Side-chain swaps in a minibinder against ribosomal protein bL9

The surface that the binder covered was made up of a short helix, the strand leading into it and neighboring loops, with aromatic and aliphatic side chains lying among polar ones. It belonged to large ribosomal subunit protein bL9 from the Parcubacteria group, and the sequence used may be a single domain of that protein. The binder was a helical protein of 93 residues that faced this surface with helices 1 and 4. All structures and binding outcomes here are computational predictions, not measured results.

Target sequence: MTMKIVLLKDIAGVGRKNDVKNVSDGYALNFLIPKKLATPGTPAIIAHAERMKSEQAKEREVQENLLFKNLSGVEGVKIELSCKASDKGHLFASIHKEAIVAELKKQTRIDMLPEFLQLDKPIKEVGEHKIGVRVQDKTGGFTLVVTAA

Starting binder: SLRMVIRKVVSVLDGYIQPAGDIMKDEELVEKLKRIRNEVDRSNDKYFVIREARELVREIEEKLKVEDDELVIELLEVARDLFEKRIKELEAL

Predicted structure:
Amino acid sequence: MTMKIVLLKDIAGVGRKNDVKNVSDGYALNFLIPKKLATPGTPAIIAHAERMKSEQAKEREVQENLLFKNLSGVEGVKIELSCKASDKGHLFASIHKEAIVAELKKQTRIDMLPEFLQLDKPIKEVGEHKIGVRVQDKTGGFTLVVTAA
Amino acid sequence: SLRMVIRKVVSVLDGYIQPAGDIMKDEELVEKLKRIRNEVDRSNDKYFVIREARELVREIEEKLKVEDDELVIELLEVARDLFEKRIKELEAL
Repeated sequence: MTMKIVLLKDIAGVGRKNDVKNVSDGYALNFLIPKKLATPGTPAIIAHAERMKSEQAKEREVQENLLFKNLSGVEGVKIELSCKASDKGHLFASIHKEAIVAELKKQTRIDMLPEFLQLDKPIKEVGEHKIGVRVQDKTGGFTLVVTAA
Repeated sequence: SLRMVIRKVVSVLDGYIQPAGDIMKDEELVEKLKRIRNEVDRSNDKYFVIREARELVREIEEKLKVEDDELVIELLEVARDLFEKRIKELEAL
């Protein structure tokens, strides 16, 4: 005999969190449910799980669309940041991806995630820096101009 | 009743067969368990069922000696404990 369950965690070989599965009663009642890996699939719990999956899918789609729009919109953009620097142009504090993303949003209203910036090392010098952006197989870029305060 | 406890043994087997395939990826074990499950389900001989369950417990204990995957260890421990419980119930009949 089988019963419906909803997974509470990702389990390799079985499924992902919020998946609705038909499993043997023995597997559900003796292992999955007591170990809090799944919960019995009542209509209310199934409906909730399906809503959570649908909301996550919609959020991902919206985020991907915004990223594609923002990738096109970031091309050719220049943003400027004033930082304390030495006489030789070395920054007192290096500039990390998170600060660059925050400044891009502040100056251009473009939302970008730090992980999409192609920055191998934090920026440590004044000058113009081309910041590569990659979203899946698409690339773009913008310019960060760092000036001495 | 004997039939009721045998049905509980079948339930333990069903609960072990599915993750033996899905989590452990052990097709040889799956086929062995399916064969045993069918023989147990058709049986009215408590001593046959006890013997099969004891052999499975021994095999599970050998697997536990070498297993290092925490999820598989929990699965094996649950299956062993349930088979042991059913064995005791059968012995009381």

Each round made one or two swaps in the running best, which at first was the starting binder. Swaps always refer to the binder, and target residues are identified as such.

Round 1 tried Q18N/E74R. Q18, on helix 1, packed against the target's V23 and Y27 and hydrogen-bonded to the backbone of its S24, while E74, on helix 4, only grazed target F31 and K35. In the model, the pair appeared to leave the binder far worse at binding, and it was dropped. No reliable pose emerged. Asparagine may have been too short to reach the backbone, or arginine may have been repelled by the target's lysine.

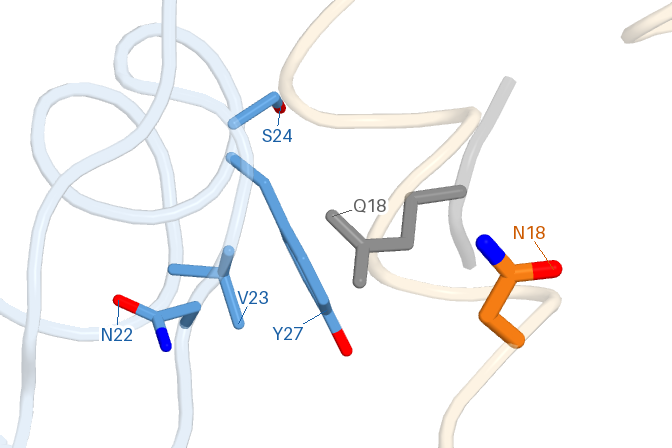
Q18N overlaid on the earlier pose near target V23, S24 and Y27, with the old side chain gray, the new one orange and target residues blue. These views use one predicted model apiece and draw its polar contacts as dashes; the text goes by what most predictions agree on, which may be fewer bonds.

Round 2 made P19K/L71I. P19 in helix 1 rested on target Y27, and L71 in helix 4 on target F31. The predicted call was much weaker binding, so neither swap was kept. The model could not place the variant with confidence. A charge beside the aromatic patch or a differently branched side chain at 71 could have been responsible.

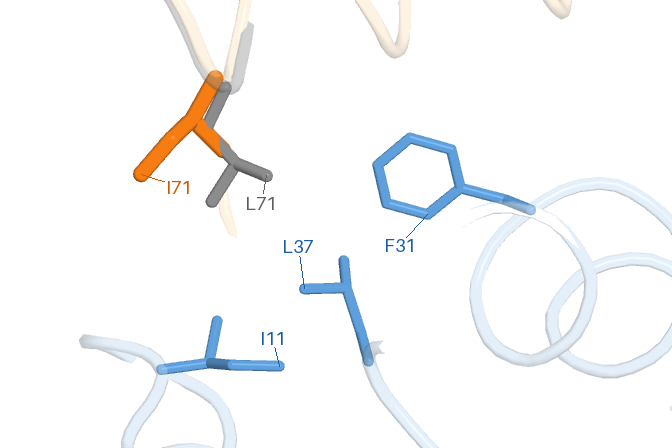
L71I overlaid on the earlier pose, with target I11, F31 and L37.

Round 3 combined Q18V, at the glutamine bonded to target S24, with L75D, at a helix 4 leucine lying against target F31. Against the running best, the variant was predicted to be far worse and was discarded. Its pose was uncertain. Valine cannot make a side-chain hydrogen bond, and aspartate would press a charge against a phenyl ring, so both swaps were plausible liabilities.

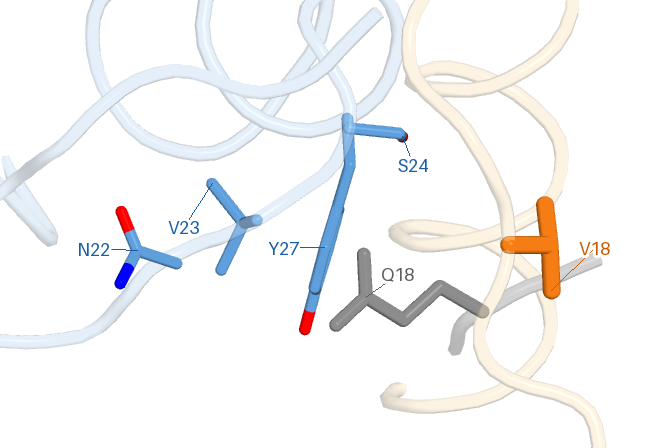
Q18V overlaid on the earlier pose, with target V23, S24 and Y27.

Round 4 tested R86Y, at a helix 4 position with no lasting target contact. With it introduced, the computed verdict for binding was improvement, and the variant became the running best. The tyrosine made no steady contact either, so the contacts did not explain the gain.

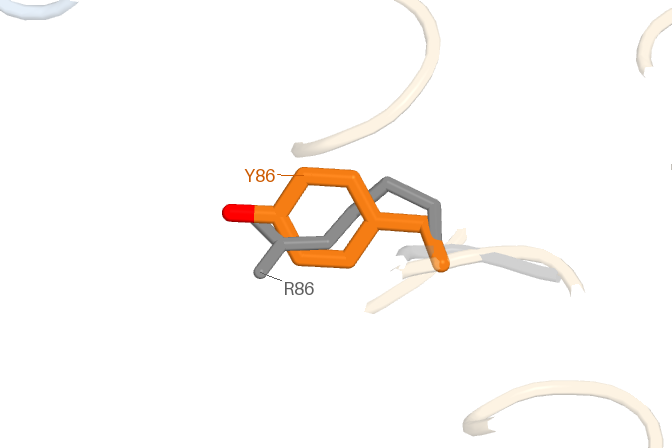
R86Y, with no target residue near enough to be drawn.

Round 5 made D22E/D69E. D22 in helix 1 brushed target A12 and G13, and D69 sat in a loop without regular target contact. With both glutamates, predicted affinity rose, and they were carried forward. E22 formed a salt bridge with target K21, E69 still had no steady partner, and binder V78 lost its packing on target F31. The extra methylene probably let the acid at 22 reach the lysine, although the gain could not be assigned to one swap.

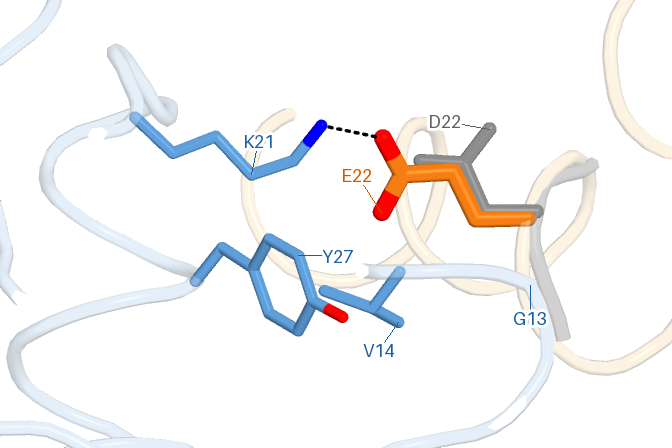
D22E with target G13, V14, K21 and Y27.

Round 6 tried I23P, at a helix 1 isoleucine that packed against target V14. In simulations of the complex, the variant bound far less favorably than the running best and was set aside. It had no dependable pose. Proline would both shrink the hydrophobic contact and remove a backbone amide hydrogen, probably disturbing the helix.

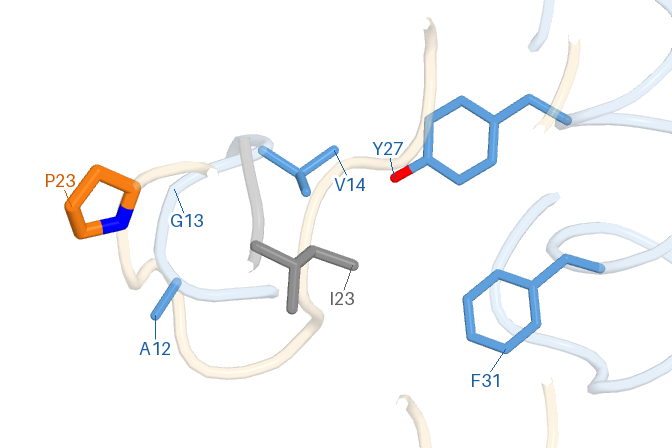
I23P overlaid on the earlier pose, with target A12, V14, Y27 and F31.

Round 7 tested E74P, where the glutamate lay at the edge of target F31 and K35. The model suggested that this left the binder much worse at binding, and E74 stayed. No convincing complex was found. Since the old contact was light, a kink in helix 4 was a likely cause, though losing the acid near the lysine may also have mattered.

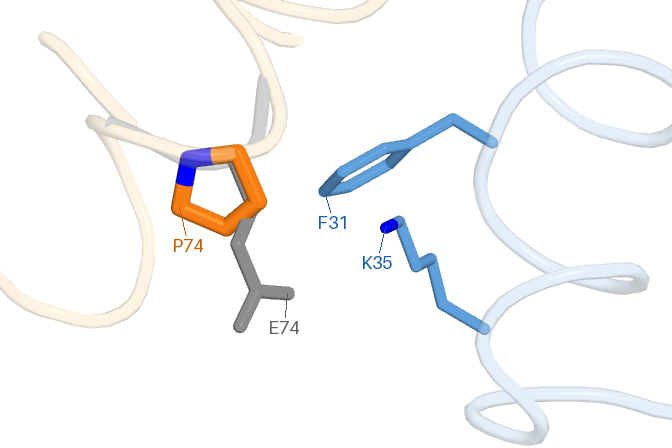
E74P overlaid on the earlier pose, with target F31 and K35.

Round 8 made Q18W/E22T. Q18 engaged target V23, S24 and Y27, and E22 paired with target K21. The prediction was sharply reduced binding, and the pair was rejected. The model settled on no clear pose. Tryptophan probably could not reproduce glutamine's fit along the target strand, and threonine could not form a salt bridge.

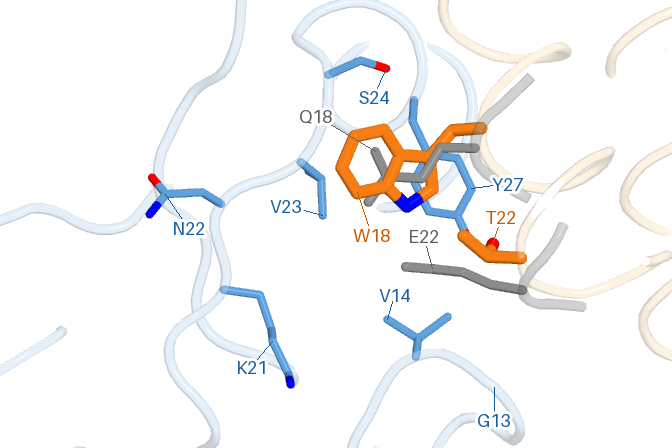
Q18W/E22T with target K21, V23, S24 and Y27.

Round 9 tried G15A/E74D. G15 in helix 1 just skimmed target S24, G26 and Y27, as E74 did target F31 and K35. The computed comparison put the variant far below the running best, which stood. A15 packed against target G26 and D74 against target K35, while the E22 salt bridge disappeared. A methyl group at such a close approach may have nudged helix 1 out of place, but the shorter acid could equally have been at fault.

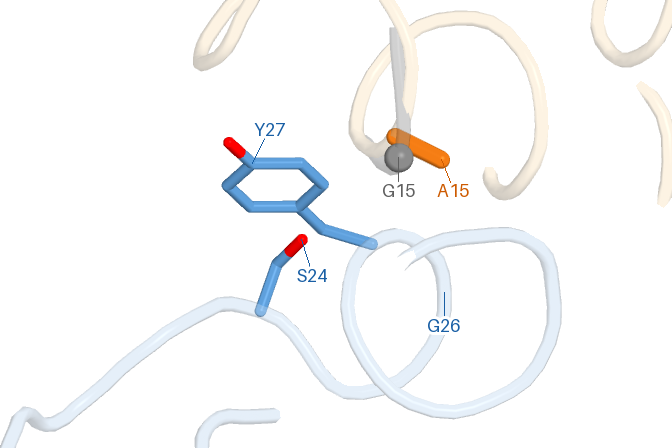
G15A with target S24, G26 and Y27.

Round 10 made L75N/L82M, replacing helix 4 leucines that leaned on target F31 and N30, respectively. The modelled verdict was severe impairment, and both leucines were retained. N75 still lay against target F31, which binder E74 now also contacted, but M82 hardly reached target N30 and the E22 salt bridge was gone. A polar amide was presumably a poor substitute for leucine against the ring, and the looser contact at 82 may have added to the cost.

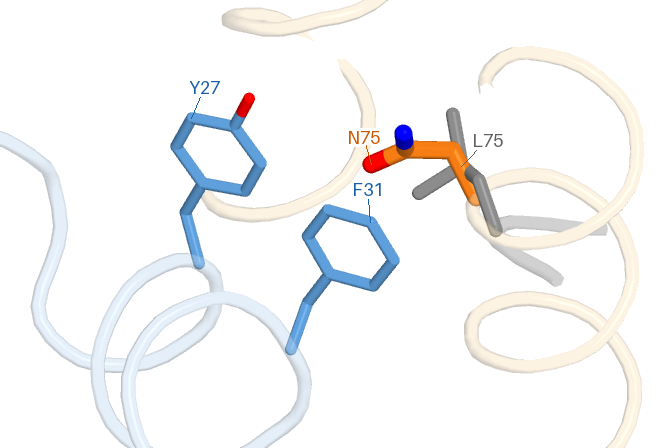
L75N with target Y27 and F31.

Round 11 tested L71R, at the other leucine resting on target F31. With arginine there, expected affinity fell, and the swap was not adopted. R71 packed on target A12 and hydrogen-bonded to its backbone. Binder S11 gained hydrogen bonds to target N30, and Q18 gained one to target S24, but E22 lost its salt bridge and V78 left target N30. The new polar contacts apparently did not repay the lost packing and charge pairing.

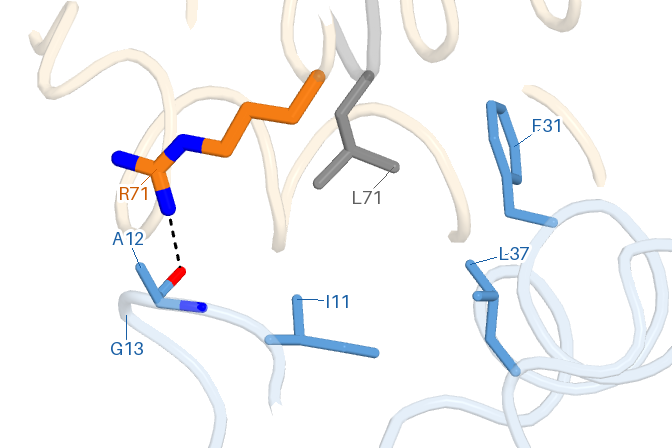
L71R with target I11, A12, F31 and L37.

Round 12 made I23L/V78L. I23 sat against target V14, and V78, in helix 4, against target N30. The simulated variant bound far less favorably than the running best and went no further. Its placement was unreliable. Both swaps preserved hydrophobic character, which suggested that shape or size mattered at one or both sites.

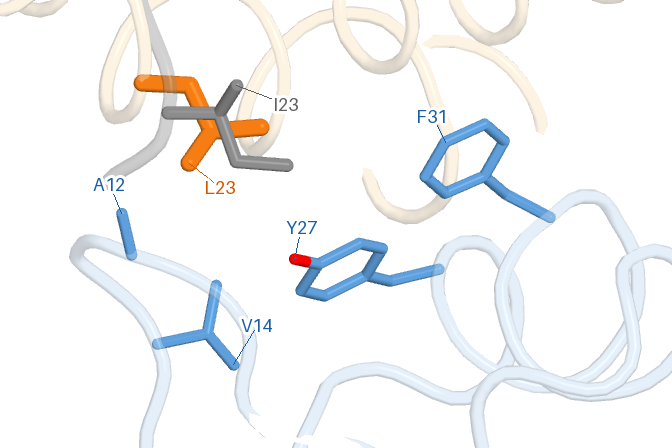
I23L overlaid on the earlier pose, with target A12, V14, Y27 and F31.

Round 13 tried G15S/Q18L, at two helix 1 residues facing target S24 and Y27, the glycine touching lightly and the glutamine hydrogen-bonding to the serine's backbone. In the model, these swaps left binding far worse, and they were dropped. No trustworthy pose resulted. Serine may have crowded the target as alanine might have done, and leucine offered roughly glutamine's bulk without its amide.

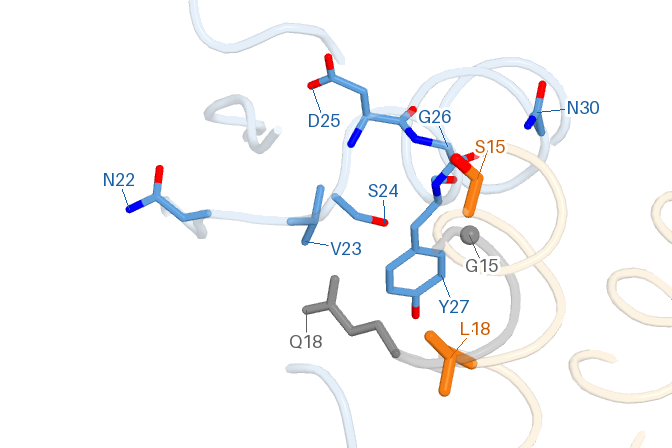
G15S/Q18L overlaid on the earlier pose, with target V23, S24, G26 and Y27.

Round 14 paired E22T with E74I, replacing the acid bridged to target K21 and the one bordering target F31 and K35. The predicted call was a large loss of binding, so the running best was unchanged. The complex was poorly defined. Each swap removed a negative charge near a target lysine and introduced a beta-branched residue, which helices tend to disfavor.

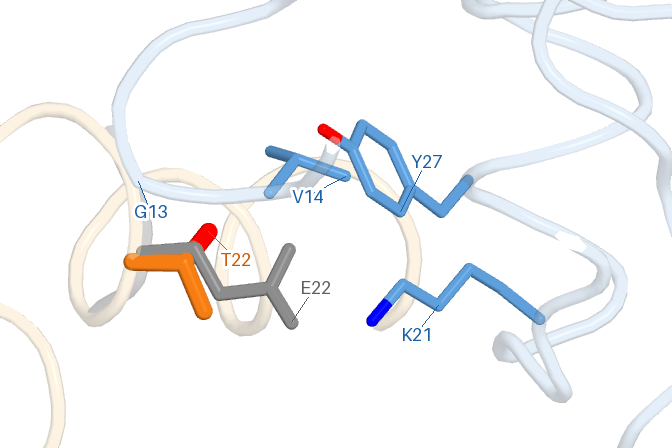
E22T with target G13, V14, K21 and Y27.

Round 15 made D14R/E74D. D14, in helix 1, had a backbone hydrogen bond with target S24, and E74 lightly touched target F31 and K35. The variant was predicted to fall far short of the running best and was discarded. It lacked a credible pose. Because the bond at 14 involved backbone, it did not readily explain the loss. Added positive charge facing a lysine-rich target was one possibility, and the shorter acid at 74, shared with round 9, was another.

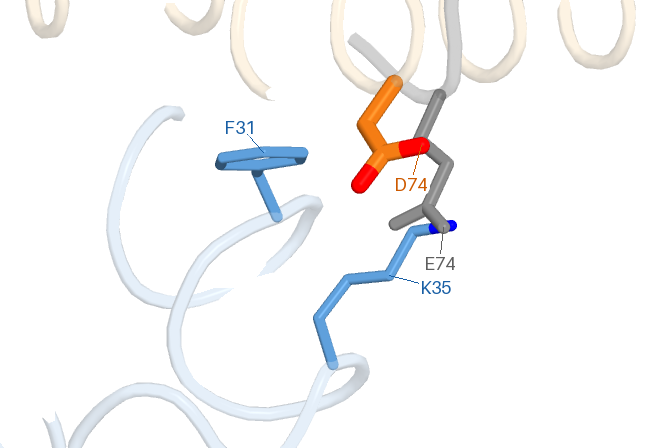
E74D with target F31 and K35.

Round 16 tried Y16F/P19F in helix 1. Y16 had no consistent target contact, and P19 packed against target Y27. The computed verdict was improved binding, and this variant became the running best. F16 grazed target F31, and F19 grazed both that ring and Y27. Elsewhere in the binder, V12 now packed on target F31, S11 hydrogen-bonded to target N30, and Q18 added a hydrogen bond to target S24. The D14 backbone bond, Q18's packing on target V23 and the E22 salt bridge were lost. With the new rings touching so lightly, the gain may have come from helix 1 reseating once its proline was gone, although neither swap was tested alone.

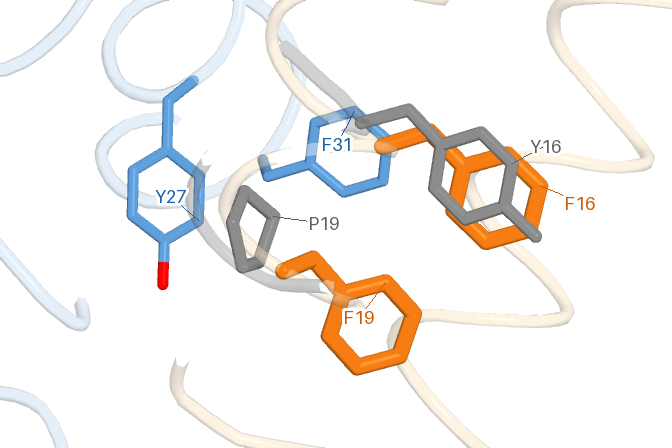
Y16F/P19F with target Y27 and F31.

Round 17 made Q18S/I23K. Q18 now hydrogen-bonded to target S24, including its backbone, and packed on target Y27, while I23 lay against target I11 and V14. With these swaps, predicted affinity dropped steeply, and they were rejected. The model found no secure pose. Serine probably lacked glutamine's reach, and lysine would have brought a charge into a hydrophobic contact.

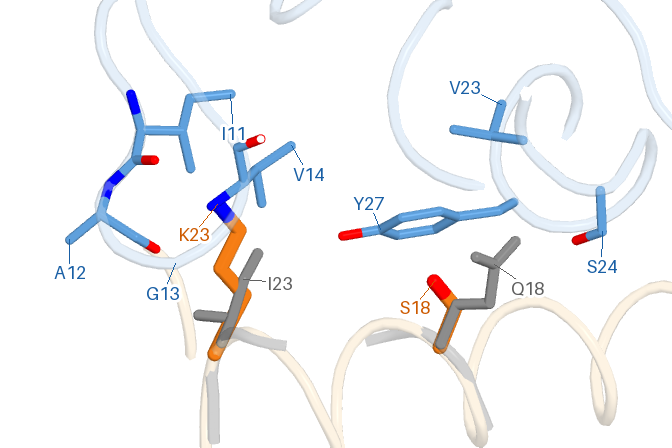
Q18S/I23K overlaid on the earlier pose, with target I11, V14, S24 and Y27.

Round 18 tested L75V, where the leucine packed against target F31 and L37. In simulation, the variant bound far less favorably than the running best, and L75 was kept. The pose could not be established. Valine is hydrophobic but shorter and less suited to a helix. Together with the aspartate and asparagine variants, this suggested that the site needed leucine's reach as well as its nonpolar character.

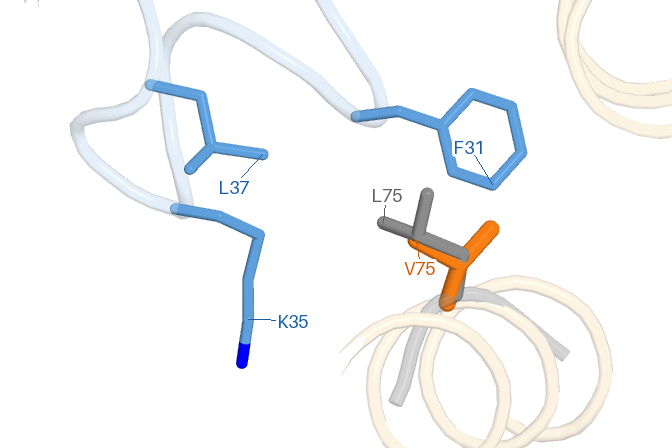
L75V with target F31, K35 and L37.

The best design overall was the one from round 16, carrying Y16F/P19F/D22E/D69E/R86Y. It was predicted to bind far better than the starting binder, with a confidently modelled interface.

Final binder: SLRMVIRKVVSVLDGFIQFAGEIMKDEELVEKLKRIRNEVDRSNDKYFVIREARELVREIEEKLKVEDEELVIELLEVARDLFEKYIKELEAL

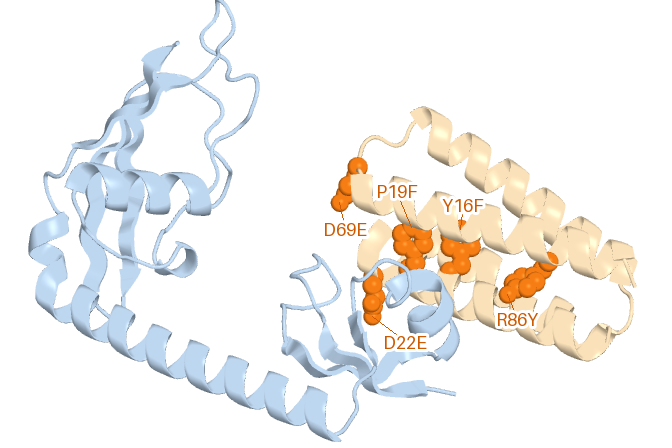
The whole final complex, with the target pale blue, the binder pale orange and side chains that differ from the start as orange spheres.

The predictions favored a hydrophobic cover over target F31, supplied by binder V12, L75, V78 and A79. Around it, binder L71 and L75 met target L37, I23 met target I11 and V14, and L82 rested on target N30. Single swaps supported leucine over valine at 75, leucine over arginine at 71, and isoleucine over proline at 23.

Around that core, the model preferred polar side chains with enough reach. Binder Q18 hydrogen-bonded to target S24 and packed on Y27, and every variant replacing it fared far worse, though always with a second swap present. Binder S11 bonded to target N30, and E74 formed a salt bridge with target K35. E22 ended up hydrogen-bonded to target Y27, so its earlier bridge to K21 appeared dispensable. The phenylalanines at 16 and 19 and the glutamates at 22 and 69 were favored as pairs, and tyrosine at 86 was favored for reasons the contacts did not reveal.

The predictions argued against new prolines in the contacting helices and against charged, polar or shorter residues at the leucines covering target F31 and L37. More tentatively, since the evidence came from paired swaps, they also argued against anything larger than glycine at 15 and against shortening or removing the acid at 74.